# Mutating a minibinder against tRNA (guanine37-N1)-methyltransferase

The binder covers a surface of the Actinomycetes tRNA (guanine37-N1)-methyltransferase that has two largely hydrophobic patches, one formed by helices and a loop, the other by strands. Polar and charged groups accompany both.

Target sequence: MSTPPRPSTPQPPASTPRPAHVRPARPEDAAAIAAVAAATFGDASPASLPPEVIQAHIDEHLNERVVAAWIADPARIVLVGGIAPDEVLGYAMLETAATPEAPVVEHLGETPAGHLSKVYVLAESRGTGLAEALVRDGVARLEALGFRHVWLGTNAQNVRANAFYERLGFEKIGARTFVVGGTRVEDDWVRLLSLG

Starting binder, 87 residues: MKKLKTLYIDAEDIEDLIEQLKEKLDENGVEVEDIEYERMLGFNKSFLVIKFKNGEKEYVIFDNQKAEIEFEVGGFLFKANIKSQSQ

Structure prediction before any mutation:
Amino acid sequence: MSTPPRPSTPQPPASTPRPAHVRPARPEDAAAIAAVAAATFGDASPASLPPEVIQAHIDEHLNERVVAAWIADPARIVLVGGIAPDEVLGYAMLETAATPEAPVVEHLGETPAGHLSKVYVLAESRGTGLAEALVRDGVARLEALGFRHVWLGTNAQNVRANAFYERLGFEKIGARTFVVGGTRVEDDWVRLLSLG
Amino acid sequence: MKKLKTLYIDAEDIEDLIEQLKEKLDENGVEVEDIEYERMLGFNKSFLVIKFKNGEKEYVIFDNQKAEIEFEVGGFLFKANIKSQSQ
Repeated sequence: MSTPPRPSTPQPPASTPRPAHVRPARPEDAAAIAAVAAATFGDASPASLPPEVIQAHIDEHLNERVVAAWIADPARIVLVGGIAPDEVLGYAMLETAATPEAPVVEHLGETPAGHLSKVYVLAESRGTGLAEALVRDGVARLEALGFRHVWLGTNAQNVRANAFYERLGFEKIGARTFVVGGTRVEDDWVRLLSLG
Repeated sequence: MKKLKTLYIDAEDIEDLIEQLKEKLDENGVEVEDIEYERMLGFNKSFLVIKFKNGEKEYVIFDNQKAEIEFEVGGFLFKANIKSQSQ
């Protein structure tokens, strides 16, 4: 009993090759990571926020010194990735000691969970698999440290990010709502990946 | 090097934060015309636009996933707890 072969259809064009290299950040990566952080923050900033305010925030909070402190923090895992081994087209940060959001506590009680706090990829590198590679490497590193759960938050209106994390197995377990003008507005999802 | 006077806010939500911020600035001689709130879509951040009666503006960007936030406005350091951001 065999199924006859389907008629040939044209193969779709091959997808862009995935970036080959994801690794822990080194101190010498701080400037490159700060540049990615600055670019991605600028891209996300609305027109209502003046350029000088955006730049001041970058200068104060997304500079090389701040990033070096992230890399040096033993409770943080900072990852970088790109196409070439020394290339930094994106970064991720995971935290081993973050205080979990209320939905995580409600779901897991006192069971420890790692936090995926940052995933940022340069606009030109989106859709290449780099963000996925960063997240999967980070999750594997948390698993190697004994974590069985990883949580994160997403803006509920960010359709692309939510679809991305759903595909990677981060299930919605709750929400954080914002109240503006007395009206309850559901604005963020809390998502959890459970290993095994 | 500059040490700013610290002011404290315990707020139920963003609207309450805005009202208390206006009140505490006024009590300390800083007149505010209006404060607007916006969220950044691609980041877990929000910002306030503080319009002073003299026509000047200040902007505060903060993490909207944390109940406890700190920011500088009008020459003061604010330490605020926002209950609605702890859910």

The target's helical patch includes F41, P46, L49, V53 and H57. Its strand patch offers F178 and V180, along with the acidic D188. All structures and binding effects here come from modeling, and none has been tested by experiment. Each mutant is built on, and compared with, the template: the best design so far.

## E15A, N44D and K45Y

The predicted effect of E15A, N44D and K45Y on the starting binder is positive. In the first helix, A15 trades glutamate's hydrogen bond to target G182 for a backbone hydrogen bond with V179 and packing against V180. On the third strand, Y45 meets target F41 and H57 as lysine did, and its ring plausibly suits these aromatic neighbors better. Loop position 44 makes only glancing contact before and after. No mutation can be credited alone, and all three enter the template.

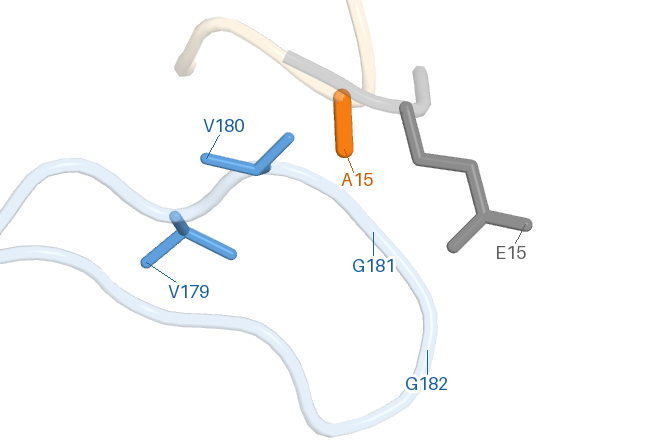
E15A beside target V179, V180, G181 and G182, with the old side chain gray, the new one orange and target residues blue. In every panel, a dashed line is a polar contact in that particular model; some don't hold up in repeat predictions, and the text doesn't count them.

## A15L, R39L and F43K

Together, A15L, R39L and F43K are predicted to diminish binding sharply. The model cannot place this mutant reliably, so only the old contacts offer clues. Binder R39, on the second strand, forms a salt bridge with target D188 that leucine cannot make. Loop residue F43 rests against target F41, A44 and Y120, probably a poor setting for a charge. The template stays.

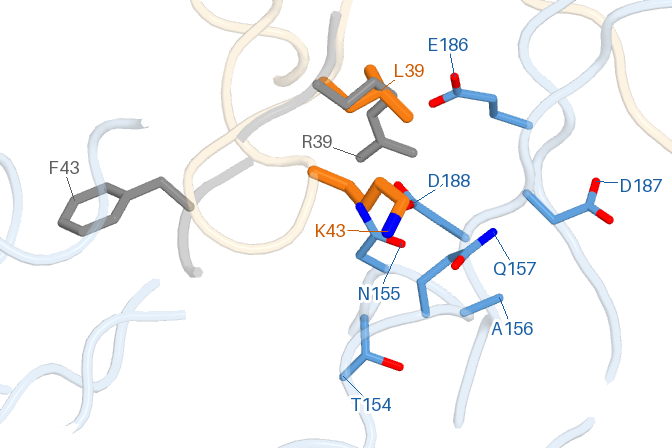
F43K and R39L laid onto the template's pose, with target N155, E186 and D188 among the residues drawn.

## R39E, D44I and Y59Q

A mutant with R39E, D44I and Y59Q is far less likely to bind, by the model, and is dropped. No dependable complex emerges. Glutamate at binder position 39 would face target E186 and D188, suggesting repulsion. On the fourth strand, Y59Q removes a ring that covers target L49, P50 and V53, while binder D44 has little contact to lose.

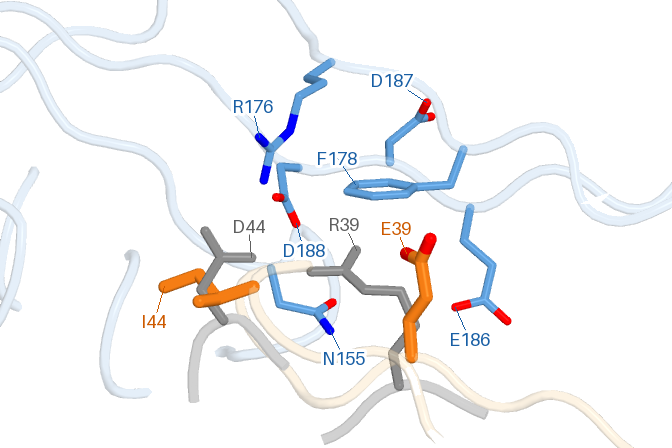
R39E and D44I superimposed on the template's pose, with target R176, F178, E186 and D188.

## Y37F and F43H

Y37F with F43H is expected to help. On the second strand, Y37 packs against target V180, whereas F37 reaches F178 and V185 as well, so a ring without the hydroxyl may settle better into this nonpolar patch. Binder H43 keeps most of phenylalanine's packing and adds a hydrogen bond to target Y120. Either change could account for the gain, and both are carried forward.

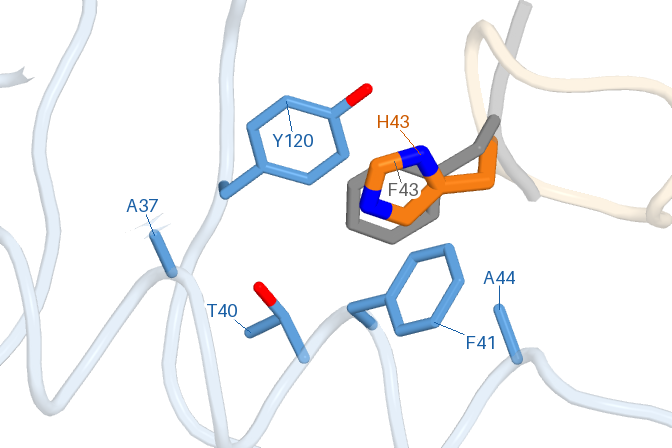
F43H among target T40, F41, A44 and Y120.

## D44W, F47I and Q87T

D44W, F47I and Q87T have a strongly negative predicted effect. In the current template, binder D44 forms a salt bridge with target K118 and hydrogen bonds with Y120. The bulky, neutral tryptophan loses these, and the binder shifts on the target. On the third strand, I47 still meets target P46 and L49, and the binder's terminal residue only grazes the surface either way. The lost polar contacts are a plausible cause, and the template is unchanged.

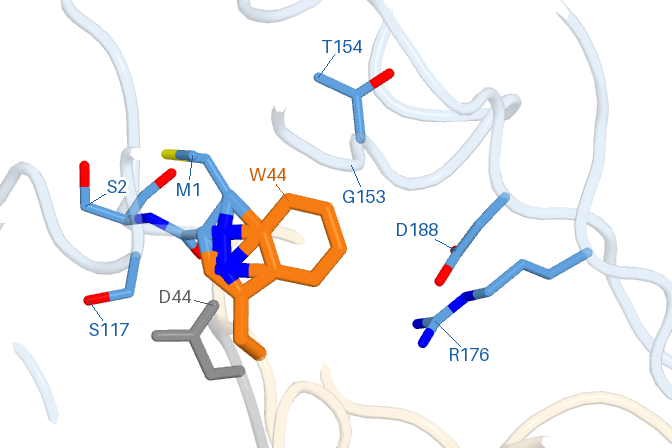
D44W with target M1, S2, S117 and G153.

## A15L, G42Q and I61M

The combination of A15L, G42Q and I61M is expected to hurt, so it is not kept. On the fourth strand, I61 contacts target F41, L49, V53 and H57; methionine loses V53. A branched side chain may fit here better than a flexible one. Binder positions 15 and 42 remain marginal contacts, although replacing a loop glycine could also strain the backbone.

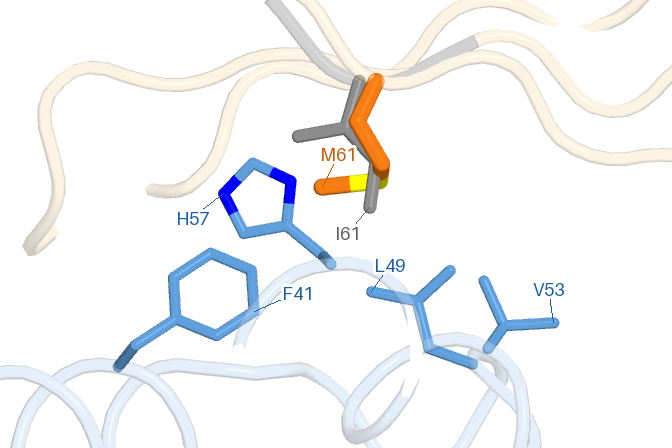
I61M beside target F41, L49, V53 and H57.

## F47A and Q65I

With F47A and Q65I, binding is predicted to diminish greatly. Alanine at binder position 47 retains target L49 but no longer reaches P46. In a binder loop, I65 cannot reproduce glutamine's hydrogen bond to the backbone of target S117. Binder M40 leaves target A44 and picks up P46 and L49, apparently without making up the loss. The template stands.

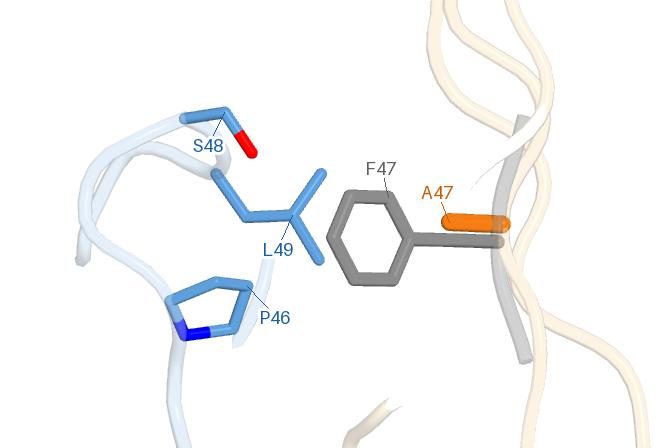
F47A next to target P46, S48 and L49.

## H43P and N64V

H43P and N64V are predicted to boost binding. Proline gives up histidine's packing and its hydrogen bond to target Y120, but loop residue V64 packs against target F178 and makes a backbone hydrogen bond to R176, which asparagine only brushed. The backbones of binder M40 and L41 also gain hydrogen bonds to target N155 and N158, respectively. Proline may hold its loop in a useful shape, though its effect cannot be separated from valine's. Both join the template.

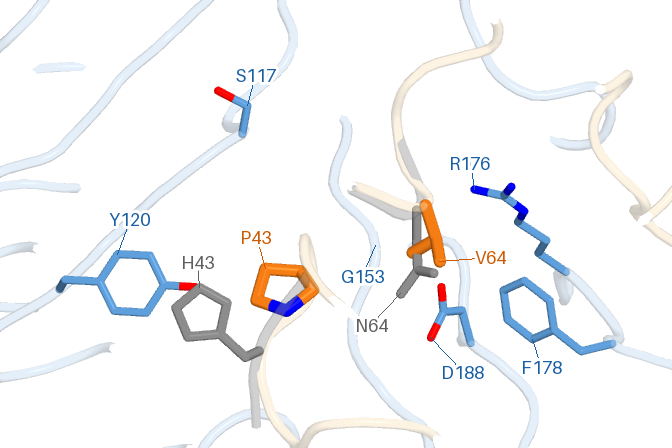
H43P and N64V with target Y120, R176 and F178, the old binder laid onto the new pose.

## Y45N and I61T

The predicted effect of Y45N and I61T is strongly negative, and the model finds no convincing placement. In the template, binder Y45 and I61 both lie against target F41 and H57. Making both smaller and more polar probably strips the cover from this part of the helical patch. Neither is retained.

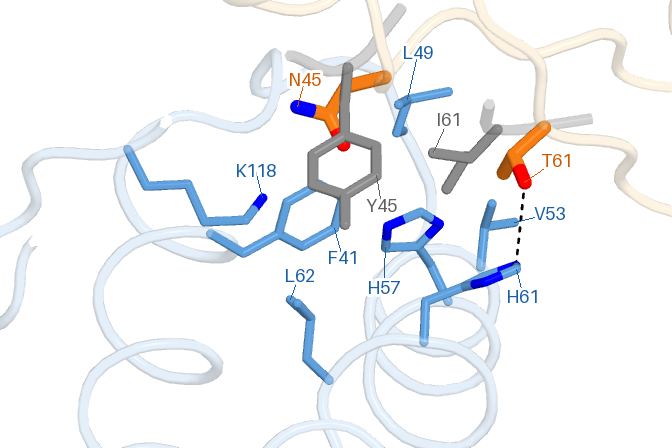
I61T and Y45N with target F41, L49, V53 and H57.

## F37W and R39K

F37W and R39K make the design much less likely to bind, by the model. Binder W37 loses target V185, and binder I18 loses its packing against target V180. K39 keeps the salt bridge to target D188 but loses E186. Tryptophan may be too large, or arginine's broad guanidinium group may supply more than charge. The template keeps F37 and R39.

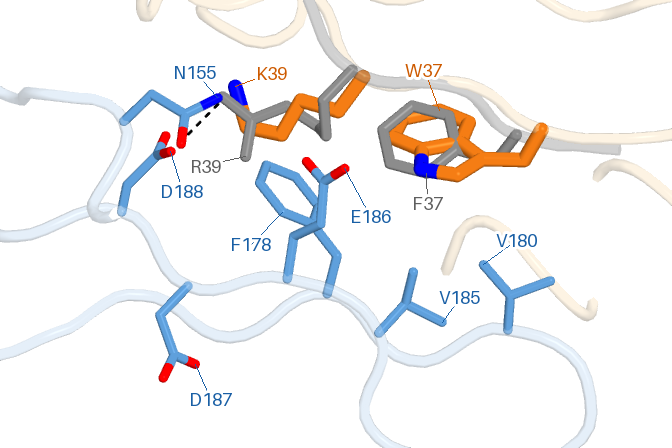
R39K and F37W beside target F178, V180, V185, E186 and D188.

## F47Y and V64P

Pairing F47Y with V64P is expected to hurt badly, and both are discarded. The contacts do little to explain this. Both positions keep their partners, and Y47 even adds a hydrogen bond to target S48, although binder I61 loses target L49. The cost of desolvating a hydroxyl, or proline's restriction of the backbone, might contribute.

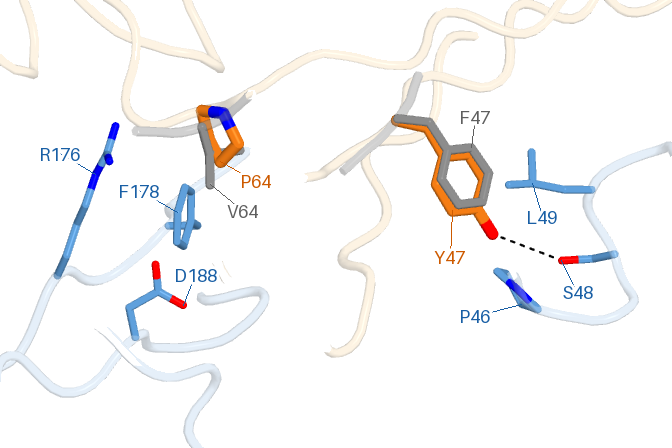
F47Y and V64P with target P46, S48, L49, R176 and F178.

## L41I and S84N

For L41I and S84N, the predicted effect is negative. Loop residue I41 keeps leucine's contacts with target N158, and binder position 84 has no lasting contact in either form. The losses lie elsewhere: binder I18 leaves target V180, binder F37 leaves target F178, and binder D44 loses its salt bridge to target K118. Branching close to the backbone may disturb the loop and its neighbors. The template remains.

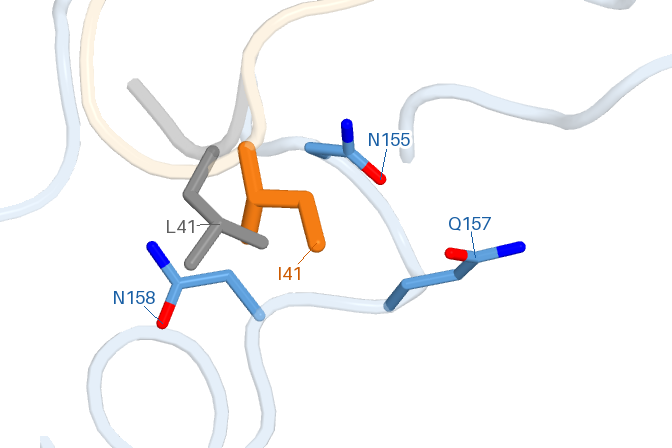
L41I near target N155, Q157 and N158.

## L41D and Q65T

L41D and Q65T are predicted to diminish binding and are left out. Binder D41 abandons target N158 for a salt bridge with R6 and contacts with A44, while binder D44 stops packing against target Y120. Position 65 touches only lightly before and after. The new salt bridge seems a poor exchange for the loop's earlier arrangement.

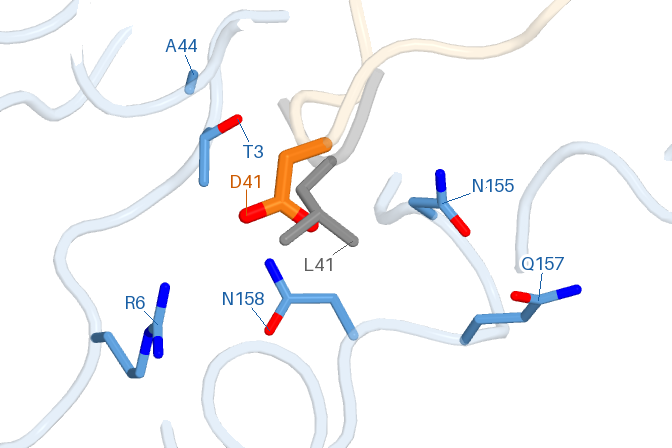
L41D with target R6, A44, N155 and N158.

## F47L, D63F and Q65A

By the model, a mutant carrying F47L, D63F and Q65A is far less likely to bind. There is no trustworthy complex to inspect. F47L removes the ring that lies against target P46 and L49, and D63F, on the fourth strand, replaces an acid near target K118 with a bulky hydrophobe. Either could matter, whereas binder Q65 has only faint contacts. The template is retained.

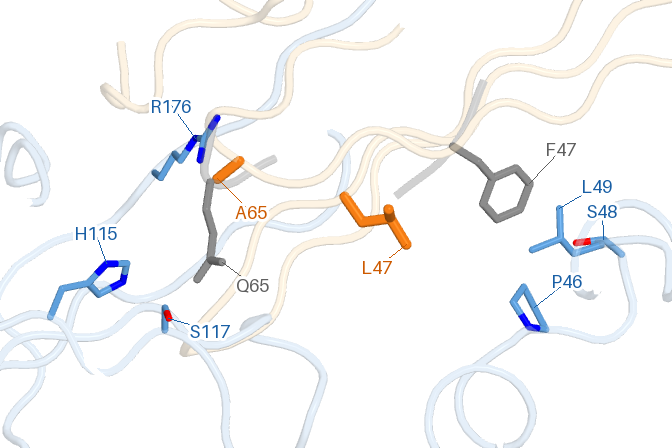
F47L and Q65A laid onto the template's pose, with target P46, L49, H115, S117 and R176.

## P43Q and F47L

P43Q plus F47L is expected to hurt considerably and is not adopted. Binder Q43 gains a hydrogen bond to the backbone of target T40 and packs against F41, A44 and Y120. However, L47 loses target P46, and binder I18 and F37 lose packing on the strand patch. Gains in the loop apparently fail to offset losses on both patches.

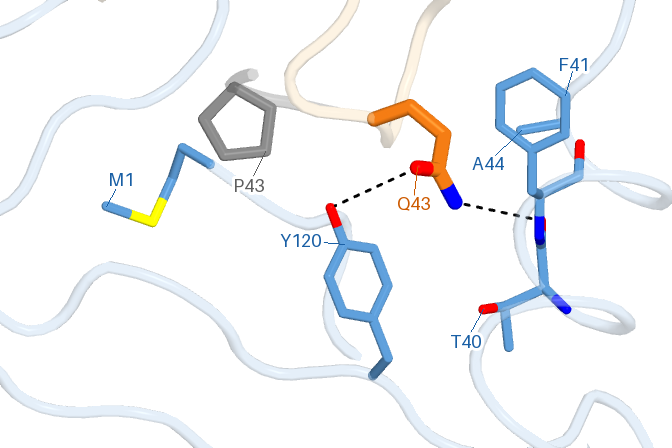
P43Q with target T40, F41, A44 and Y120, the old binder laid onto the new pose.

## The resulting design

The best design combines E15A, Y37F, F43P, N44D, K45Y and N64V. By the model, it is far more likely to bind than the starting binder, and its interface is predicted with confidence.

Final sequence: MKKLKTLYIDAEDIADLIEQLKEKLDENGVEVEDIEFERMLGPDYSFLVIKFKNGEKEYVIFDVQKAEIEFEVGGFLFKANIKSQSQ

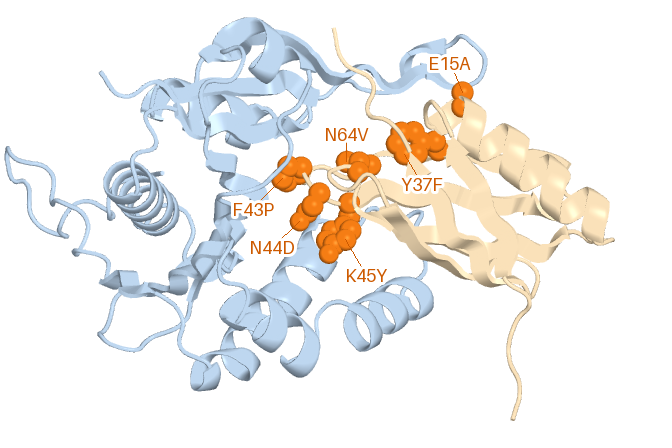
The whole final complex, with the target pale blue, the binder pale orange and side chains that differ from the start as orange spheres.

## What this target wants from a binder

The predictions favor hydrophobic cover on both patches, though preferences at single positions are inferences because mutations always come in groups. On the helical patch, they favor binder M40, aromatic rings at 45, 47 and 59, and isoleucine at 61. Every mutant that replaces F47 fares much worse, even with tyrosine. On the strand patch, they favor nonpolar binder I18, F37 and V64, with arginine at 39 reaching target D188.

In the binder's central loop, the model prefers leucine at 41 against target N158 and aspartate at 44 against target K118 and Y120. Proline at 43 is favored in combination with V64.

The predictions argue against small polar replacements on the helical patch, tryptophan at binder positions 37 or 44, and any of the tested substitutes for R39. They also disfavor new polar contacts that come at the expense of established packing.